Biochemist: The target is a DUF4157 domain-containing protein from Actinomycetota, possibly just one domain: MGVERRGDHWVWVGGPVAPGAAATTLGPLILVRRGSAQDRLLMRHEDEHVRQWRMLGVLGFLYRYLGAYVAWRLRRYPHWAAYRRIPLEIQAEWAARRGL

The starting nanobody, numbered sequentially along its chain: QVQLVESGGGLVQAGGTLKLSCAASGSISSLQLMAWYRQAPGKQRELVASINGGGSAVYADSVKGRFTISKDNAENTLYLRMNSLKPEDTAVYYCKAYLTGFFNLFSYWGQGTQVTVSS

The two are predicted to dock like this:
């Protein structure tokens, strides 16, 4: 319980996640529901977002994340389809599954 | 909210084949990754296979070459074809779906379907 350092970032098992969410990542901090902390796919996905944030910085991450989302929405993709096509999310999914 | 319902489990002799289905409903338009897990009696739930929206599949070593994960995007249904079943594959099989939002990850479990492989 409580916030723990894990390598180059922090994890708060049992921390306040967004309503309905299994995990919420805020920069170098991962908030995860207790029942989800053992889910390797989930945790590796969030770890990649931390890495992306560190490499790009707050503004760089947000620009690439939201820029991609907006670009897809301007191509008339619905909300969820735009979300799935964000390169940073695609990279996080791939990172989560690599080496399983 | 996403609801997942598994079906297709049952009793089968070793060496046999089963095909599991997982029907997804609710707010399913943004599911990014779906997976099959299994839990044998007295053991922790383990990942069996996962498939992304583009059809890229990844398998646990214990099932590679025997199990095939697939999905039908038109029907929003996830499948697991299990060939060459062994008694060690006996477990409750669960479907899990993952959805990402801004800064958040959501996950949803199905109720599970029993697979029993007799020797």
């Amino acid at each position: 319980m409580g916030v723990e350092r894990r390598g180059d970032h922090w994890v708060w098992v049992g921390g306040p996640v967004a309503p309905g969410a299994a995990a919420t990542t805020l920069g170098p901090l991962i908030l995860v529901r207790r029942g989800s902390a053992q889910d390797r796919l989930l945790m590796r996905h969030e770890d990649e977002h931390v890495r992306q944030w560190r490499m790009l910085g707050v503004l760089g991450f947000l620009y690439r994340y939201l820029g991609a989302y907006v670009a897809w929405r301007l191509r008339r993709y619905p909300h969820w389809a735009a979300y799935r096509r964000i390169p940073l999310e695609i990279q996080a999914e791939w990172a989560a599954r690599r080496g399983l | 909210q996403v609801q997942l319902v598994e079906s297709g489990g049952g009793l089968v002799q070793a060496g046999g084949t089963l095909k599991l289905s997982c029907a997804a409903s609710g707010s399913i338009s943004s599911l990014q990754l779906m997976a099959w897990y299994r839990q044998a009696p007295g053991k922790q739930r383990e990942l069996v296979a996962s498939i992304n929206g583009g059809g890229s599949a990844v398998y646990a070593d214990s099932v590679k070459g025997r199990f095939t994960i697939s999905k039908d995007n038109a029907e929003n249904t996830l499948y697991l074809r299990m060939n060459s079943l062994k008694p060690e594959d006996t477990a409750v099989y669960y479907c899990k779906a993952y959805l990402t939002g801004f800064f958040n990850l959501f996950s949803y479990w199905g109720q599970g379907t029993q697979v029993t492989v007799s020797s």

What is the site like?

Structural biologist: It is largely helical, with hydrophobic and aromatic target residues such as L41, L62, Y65, W80 and Y83 near charged ones, including R84, E93 and R97. A strand at A22–T25 pairs with the binder's CDR3 backbone. The structures and every effect described here come from computational prediction, not measurement.

Biochemist: Would you expect Q32→M/L99→R to help this binder engage the target?

Structural biologist: Yes, it should help, and it becomes the parent sequence. In CDR1, Q32 lies against target R84, whereas M32 reaches target H45 and E93, perhaps suiting a flexible, nonpolar chain. CDR3 position 99 has no lasting contact either way, but neither substitution can take sole credit.

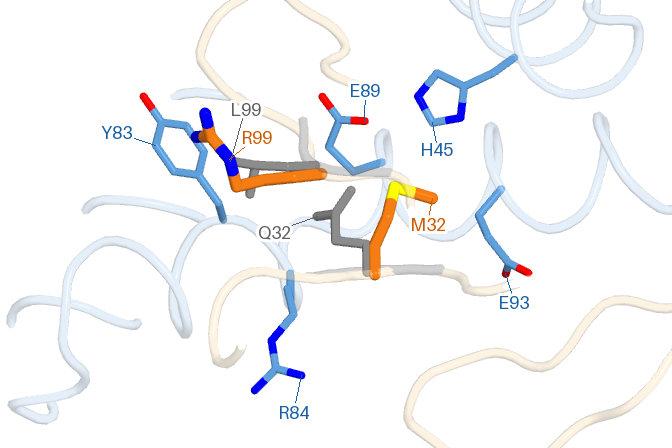
Q32→M/L99→R near target H45, R84 and E93, with old side chains gray, new ones orange and target residues blue. Each close-up shows one of several predicted models, with close polar atoms joined by dashes; a bond that most other predictions lack is treated as absent in the text.

Biochemist: Does T100→P gain or lose predicted affinity?

Structural biologist: It loses affinity in the model. This CDR3 residue keeps target E89 and adds Y83, while binder S29 leaves target W80. Proline's rigidity may shift the loops unfavorably.

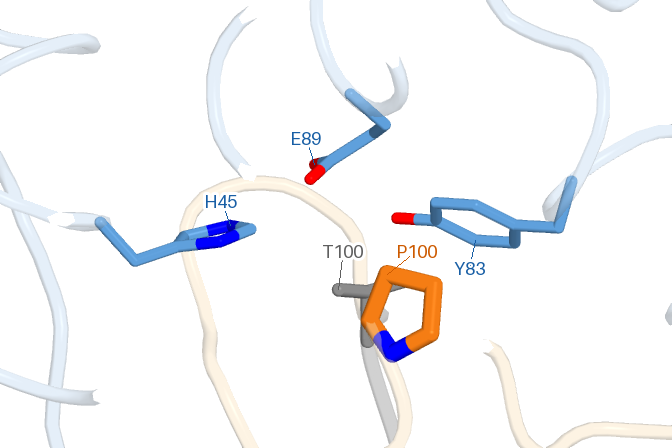
T100→P beside target H45, Y83 and E89.

Biochemist: I need a binder at least as good as the parent sequence. Does S29→D/S30→E clear that bar?

Structural biologist: No, it is predicted to fall short. In CDR1, position 30 gains packing against target W80 while position 29 mostly gives it up. Adjacent negative charges may be awkward here.

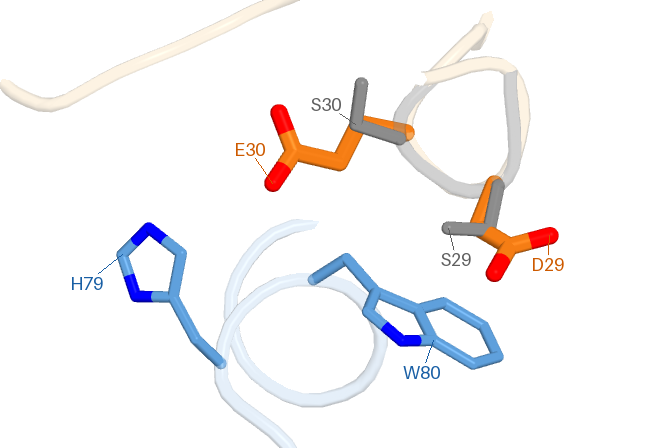
S29→D/S30→E near target H79 and W80.

Biochemist: Is L31→F/T100→P expected to be a stronger binder?

Structural biologist: No, it should bind about as well, and the parent sequence stays. CDR1 position 31 only grazes target R84 either way, and proline trades target E89 for Y83. The contacts don't explain why this pair fares better than proline alone.

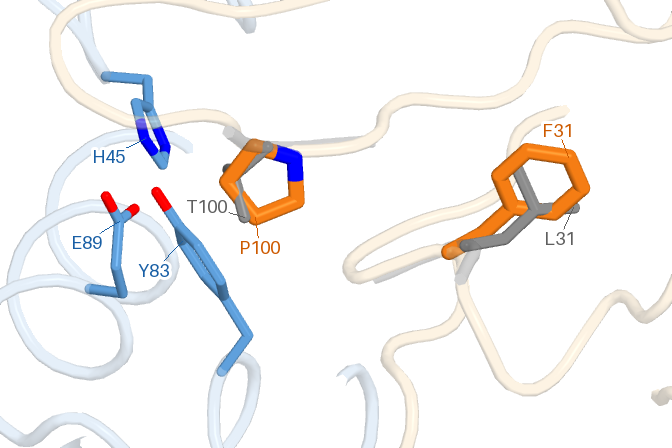
L31→F/T100→P, with target H45, Y83 and E89.

Biochemist: Should M32→S/T100→P help engagement?

Structural biologist: No, it should hinder it severely, and no reliable pose emerges. Serine is probably too short to replace methionine against target H45 and E93, though the proline may contribute.

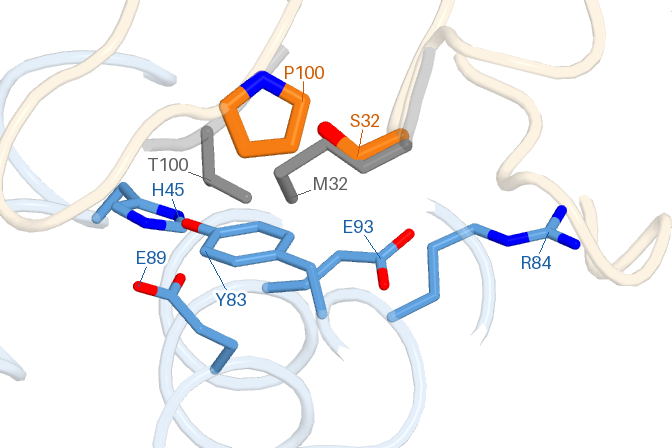
M32→S/T100→P near target H45, E89 and E93.

Biochemist: Tell me whether N52→S gains or loses modelled affinity.

Structural biologist: It is predicted to lose affinity. In CDR2, N52 rests against target R97, while serine only brushes R97 and E93. The extra reach of asparagine seems useful.

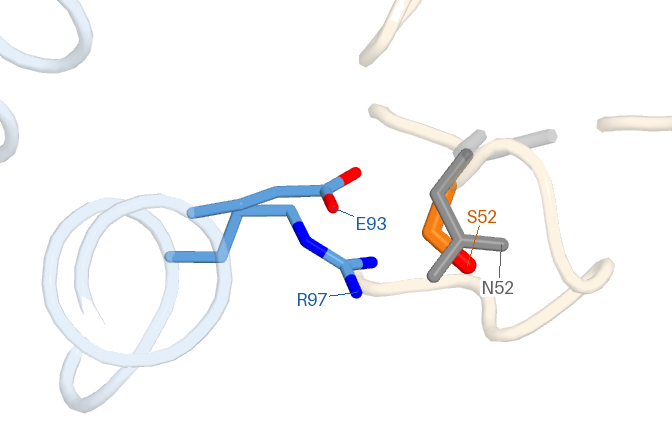
N52→S beside target E93 and R97.

Biochemist: Does T100→P/F106→Y at least match the parent sequence?

Structural biologist: No, its predicted binding falls short. CDR3 tyrosine keeps phenylalanine's contacts with target G20 and A21, while proline again swaps target E89 for Y83. Proline alone also sets the design back, making it the likelier cause.

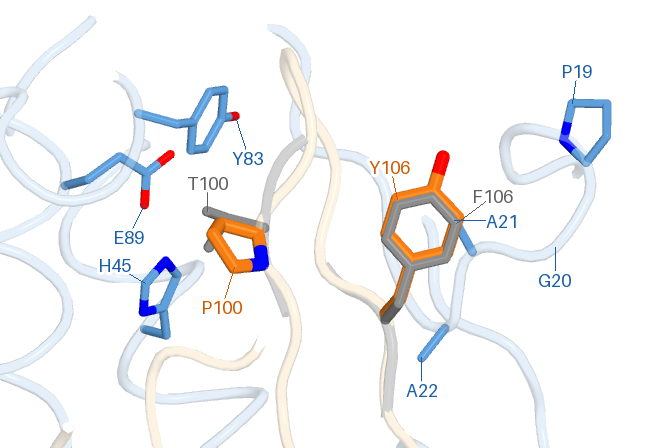
T100→P/F106→Y, with target G20, A21, Y83 and E89.

Biochemist: Is S30→E/F106→Y a stronger binder in the model?

Structural biologist: Yes, it is predicted to be stronger, and becomes the parent sequence. Binder E30, Y106 and R99 all now meet target W80, although S29 lets go. Y106 also retains target G20 and A21. Enclosing the tryptophan more fully may help, but the two substitutions' effects can't be separated.

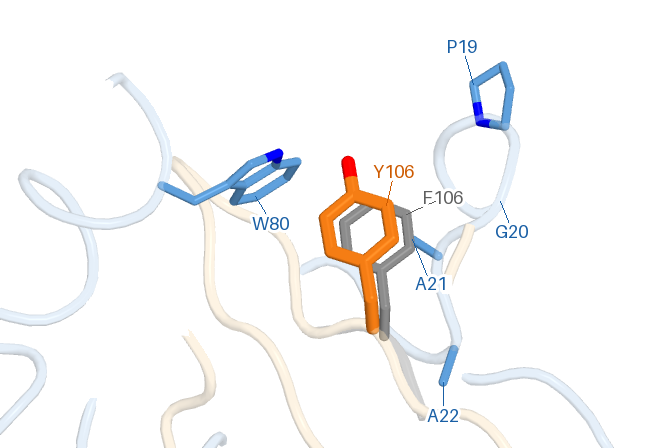
F106→Y near target G20, A21 and W80.

Biochemist: Would you expect A57→N/F103→Y to aid engagement?

Structural biologist: No, it should hinder it greatly, leaving no dependable pose. CDR2's A57 hardly reaches target R97, but CDR3's F103 nestles against target W53 and L62, its backbone paired with T25. An added hydroxyl may suit that hydrophobic spot poorly, though asparagine could share the blame.

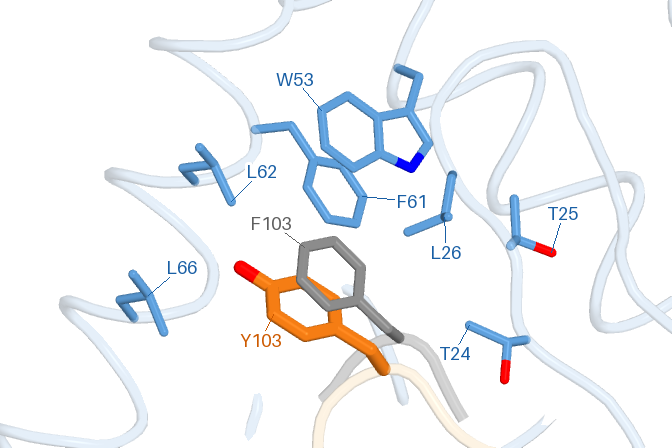
F103→Y among target T25, W53, F61 and L62.

Biochemist: Does predicted affinity rise or fall with S50→Q/R99→V?

Structural biologist: It falls sharply in the model, with no trustworthy pose. CDR2's S50 hydrogen-bonds to target R97, and binder R99 lies on target W80. Glutamine might crowd the first contact, and valine might not reach the second.

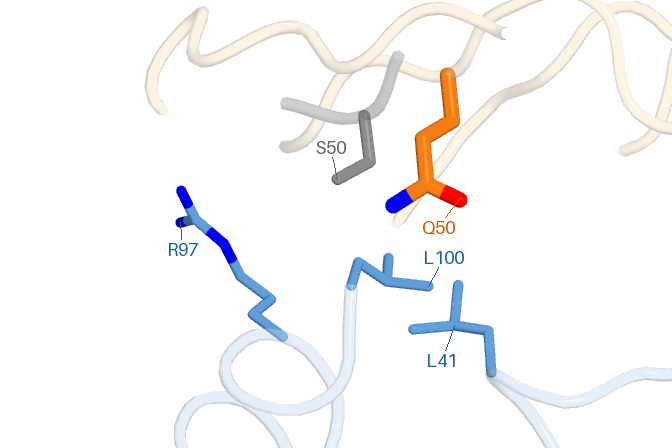
S50→Q near target L41, R97 and L100.

Biochemist: Does N52→Y/N104→I meet the parent sequence's standard?

Structural biologist: No, it is predicted to fall far short, and its placement is uncertain. Tyrosine may be too bulky where N52 meets target R97. In CDR3, N104 touches target A21 and hydrogen-bonds to T24, a bond isoleucine's side chain cannot make.

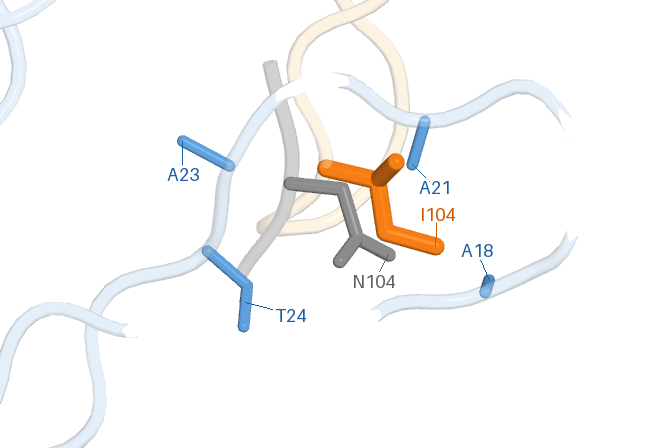
N104→I beside target A21, A23 and T24.

Biochemist: Is L33→M/S50→N predicted to bind more strongly?

Structural biologist: No, it should be much weaker. CDR1 position 33 keeps target L41 and R97 but loses E93. N50 preserves serine's hydrogen bond to R97 and adds L41. With further contacts gained elsewhere, these changes don't explain so large a drop.

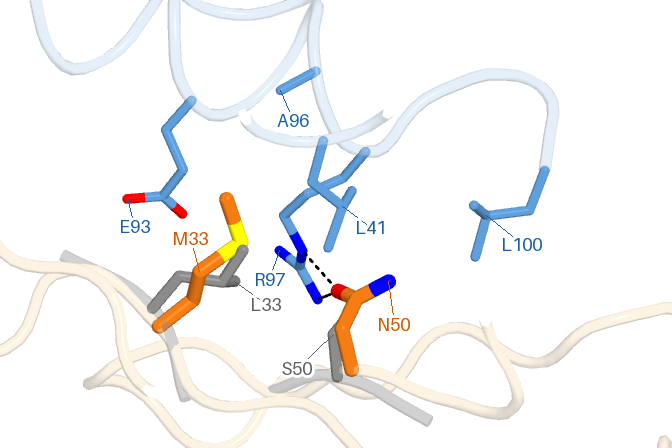
L33→M/S50→N among target L41, E93 and R97.

Biochemist: Should S29→D alone help the binder engage?

Structural biologist: No, it should hinder engagement badly. Position 29 exchanges a backbone hydrogen bond to target R84 for packing on W80. Binder L33, S50 and R99 lose their respective contacts with target E93, R97 and W80. An acid beside binder E30 may unsettle the whole arrangement.

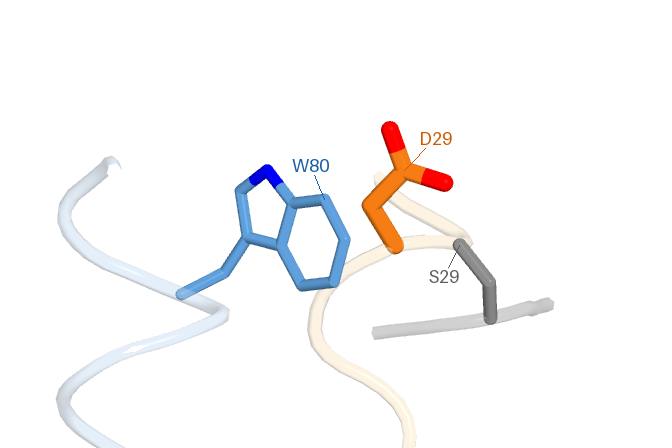
S29→D near target W80, with the old binder laid onto the new pose.

Biochemist: Does M32→I/R99→F gain or lose computed affinity?

Structural biologist: It is expected to lose affinity. Isoleucine sits against target R84 instead of H45 and E93, much as the original glutamine does. F99 keeps target W80, but binder Y106 loses it. Methionine's unbranched reach may matter more than hydrophobicity alone, though two things change here.

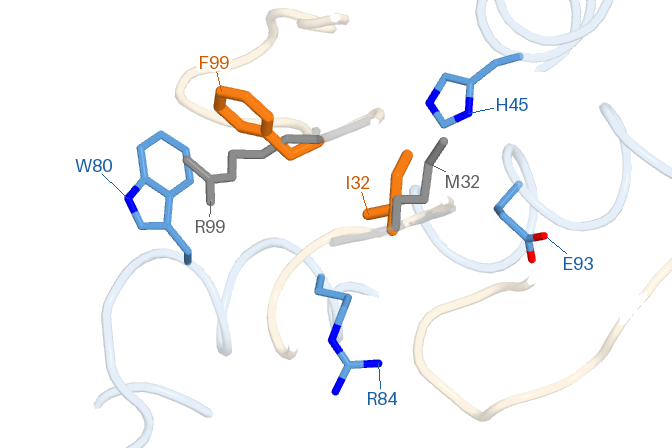
M32→I/R99→F near target H45, W80, R84 and E93.

Biochemist: Does G53→Q/Y106→M clear the bar set by the parent sequence?

Structural biologist: No, the prediction puts it far below. CDR2 position 53 only skims target R84 either way, while M106 keeps target A21 but loses G20 and W80. A broad ring probably spans those residues better, although replacing glycine could also strain CDR2.

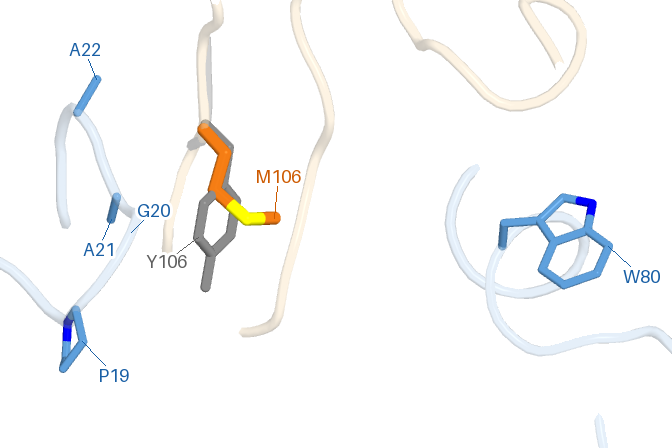
Y106→M beside target G20, A21 and W80.

Biochemist: Is F102→L expected to be a stronger binder?

Structural biologist: Yes, stronger in the model, and it becomes the parent sequence. This CDR3 residue keeps target Y65, L66 and Y83, and trades L62 for Y69. The smaller leucine may fit more comfortably among the tyrosines.

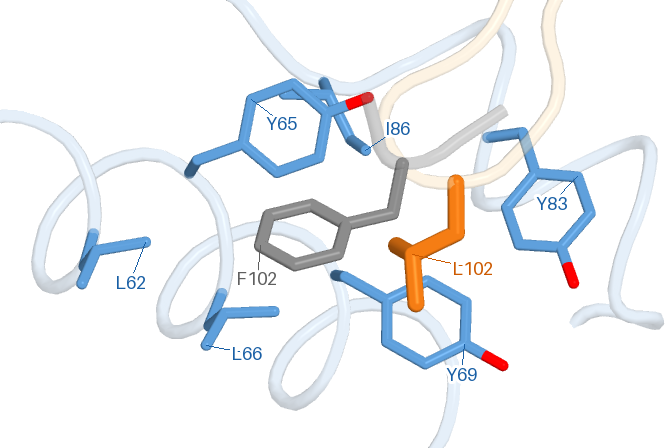
F102→L among target L62, Y65, L66, Y69 and Y83.

Biochemist: Would you expect Y98→F/F103→P to help engagement?

Structural biologist: No, it should hurt greatly, and no convincing pose remains. In CDR3, phenylalanine lacks the hydroxyl Y98 offers target D39. Proline removes the ring that now lies against target F61, L62, Y65 and L66. Either loss could be responsible.

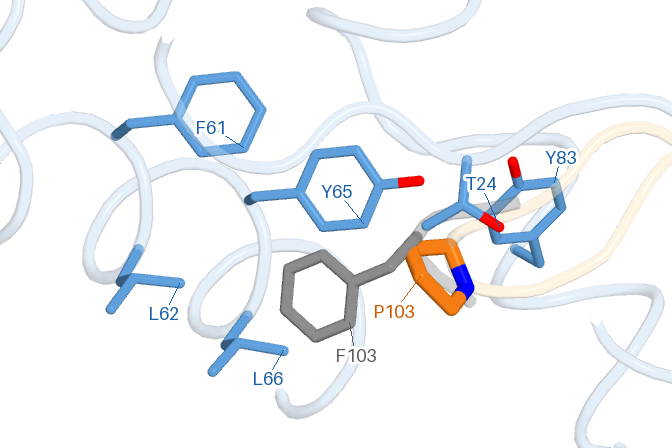
F103→P near target F61, L62, Y65 and L66.

Biochemist: Tell me whether S29→D/T100→P gains or loses predicted affinity.

Structural biologist: It loses heavily in the model. D29 gains a backbone hydrogen bond to target R84, and proline moves from target E89 toward H79 and W80, keeping Y83. Binder E30 loses the salt bridges it makes with target R84 and R85 in the parent sequence, which may outweigh the gains.

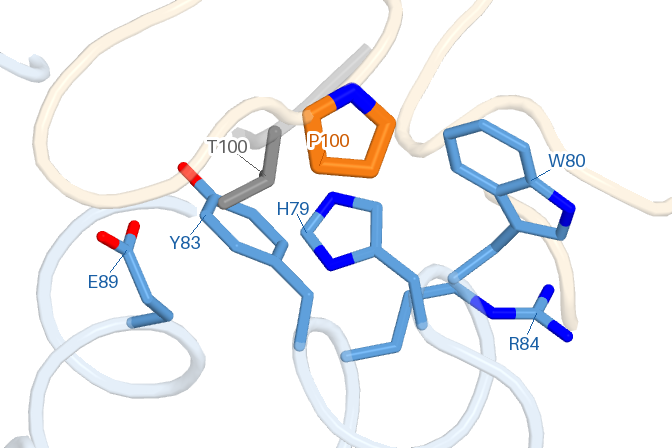
T100→P, with target H79, W80, Y83 and E89.

Biochemist: Which design is best overall?

Structural biologist: The one carrying S30→E/Q32→M/L99→R/F102→L/F106→Y, predicted to bind far better than the start, with a confidently modelled interface: QVQLVESGGGLVQAGGTLKLSCAASGSISELMLMAWYRQAPGKQRELVASINGGGSAVYADSVKGRFTISKDNAENTLYLRMNSLKPEDTAVYYCKAYRTGLFNLYSYWGQGTQVTVSS

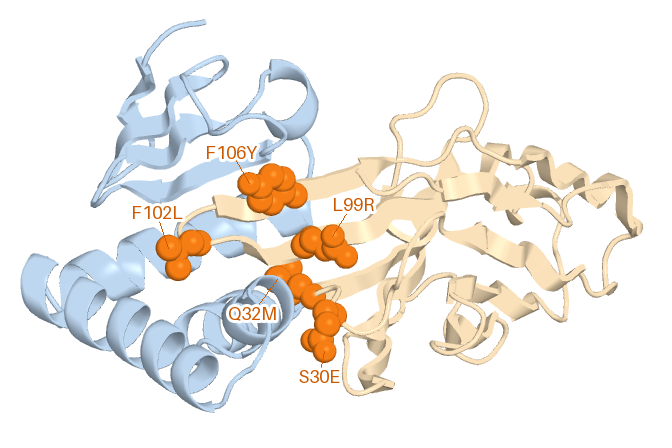
The final complex, target pale blue and binder pale orange, with side chains that differ from the start as orange spheres.

Biochemist: What does this target want from a binder?

Structural biologist: The predictions favor a hydrophobic CDR3 core: leucine at 102 among the target's tyrosines, phenylalanine at 103 against target F61 and L62, and L105 pairing its backbone with target A22 and A23. Binder R99 and Y106 flank target W80, while K96, Y98 and framework Y37 make polar contacts with target D39.

In CDR1, they favor glutamate at 30 facing target R84 and R85, methionine at 32 reaching target H45 and E93, and leucine at 33 against target L41 and R97. In CDR2, the small polar S50 and N52 suit target R97.

They argue against aspartate at binder position 29, serine at 52 and, in most combinations, proline at 100. Replacing F103 or enlarging S50 also looks risky, though that evidence comes only from paired substitutions.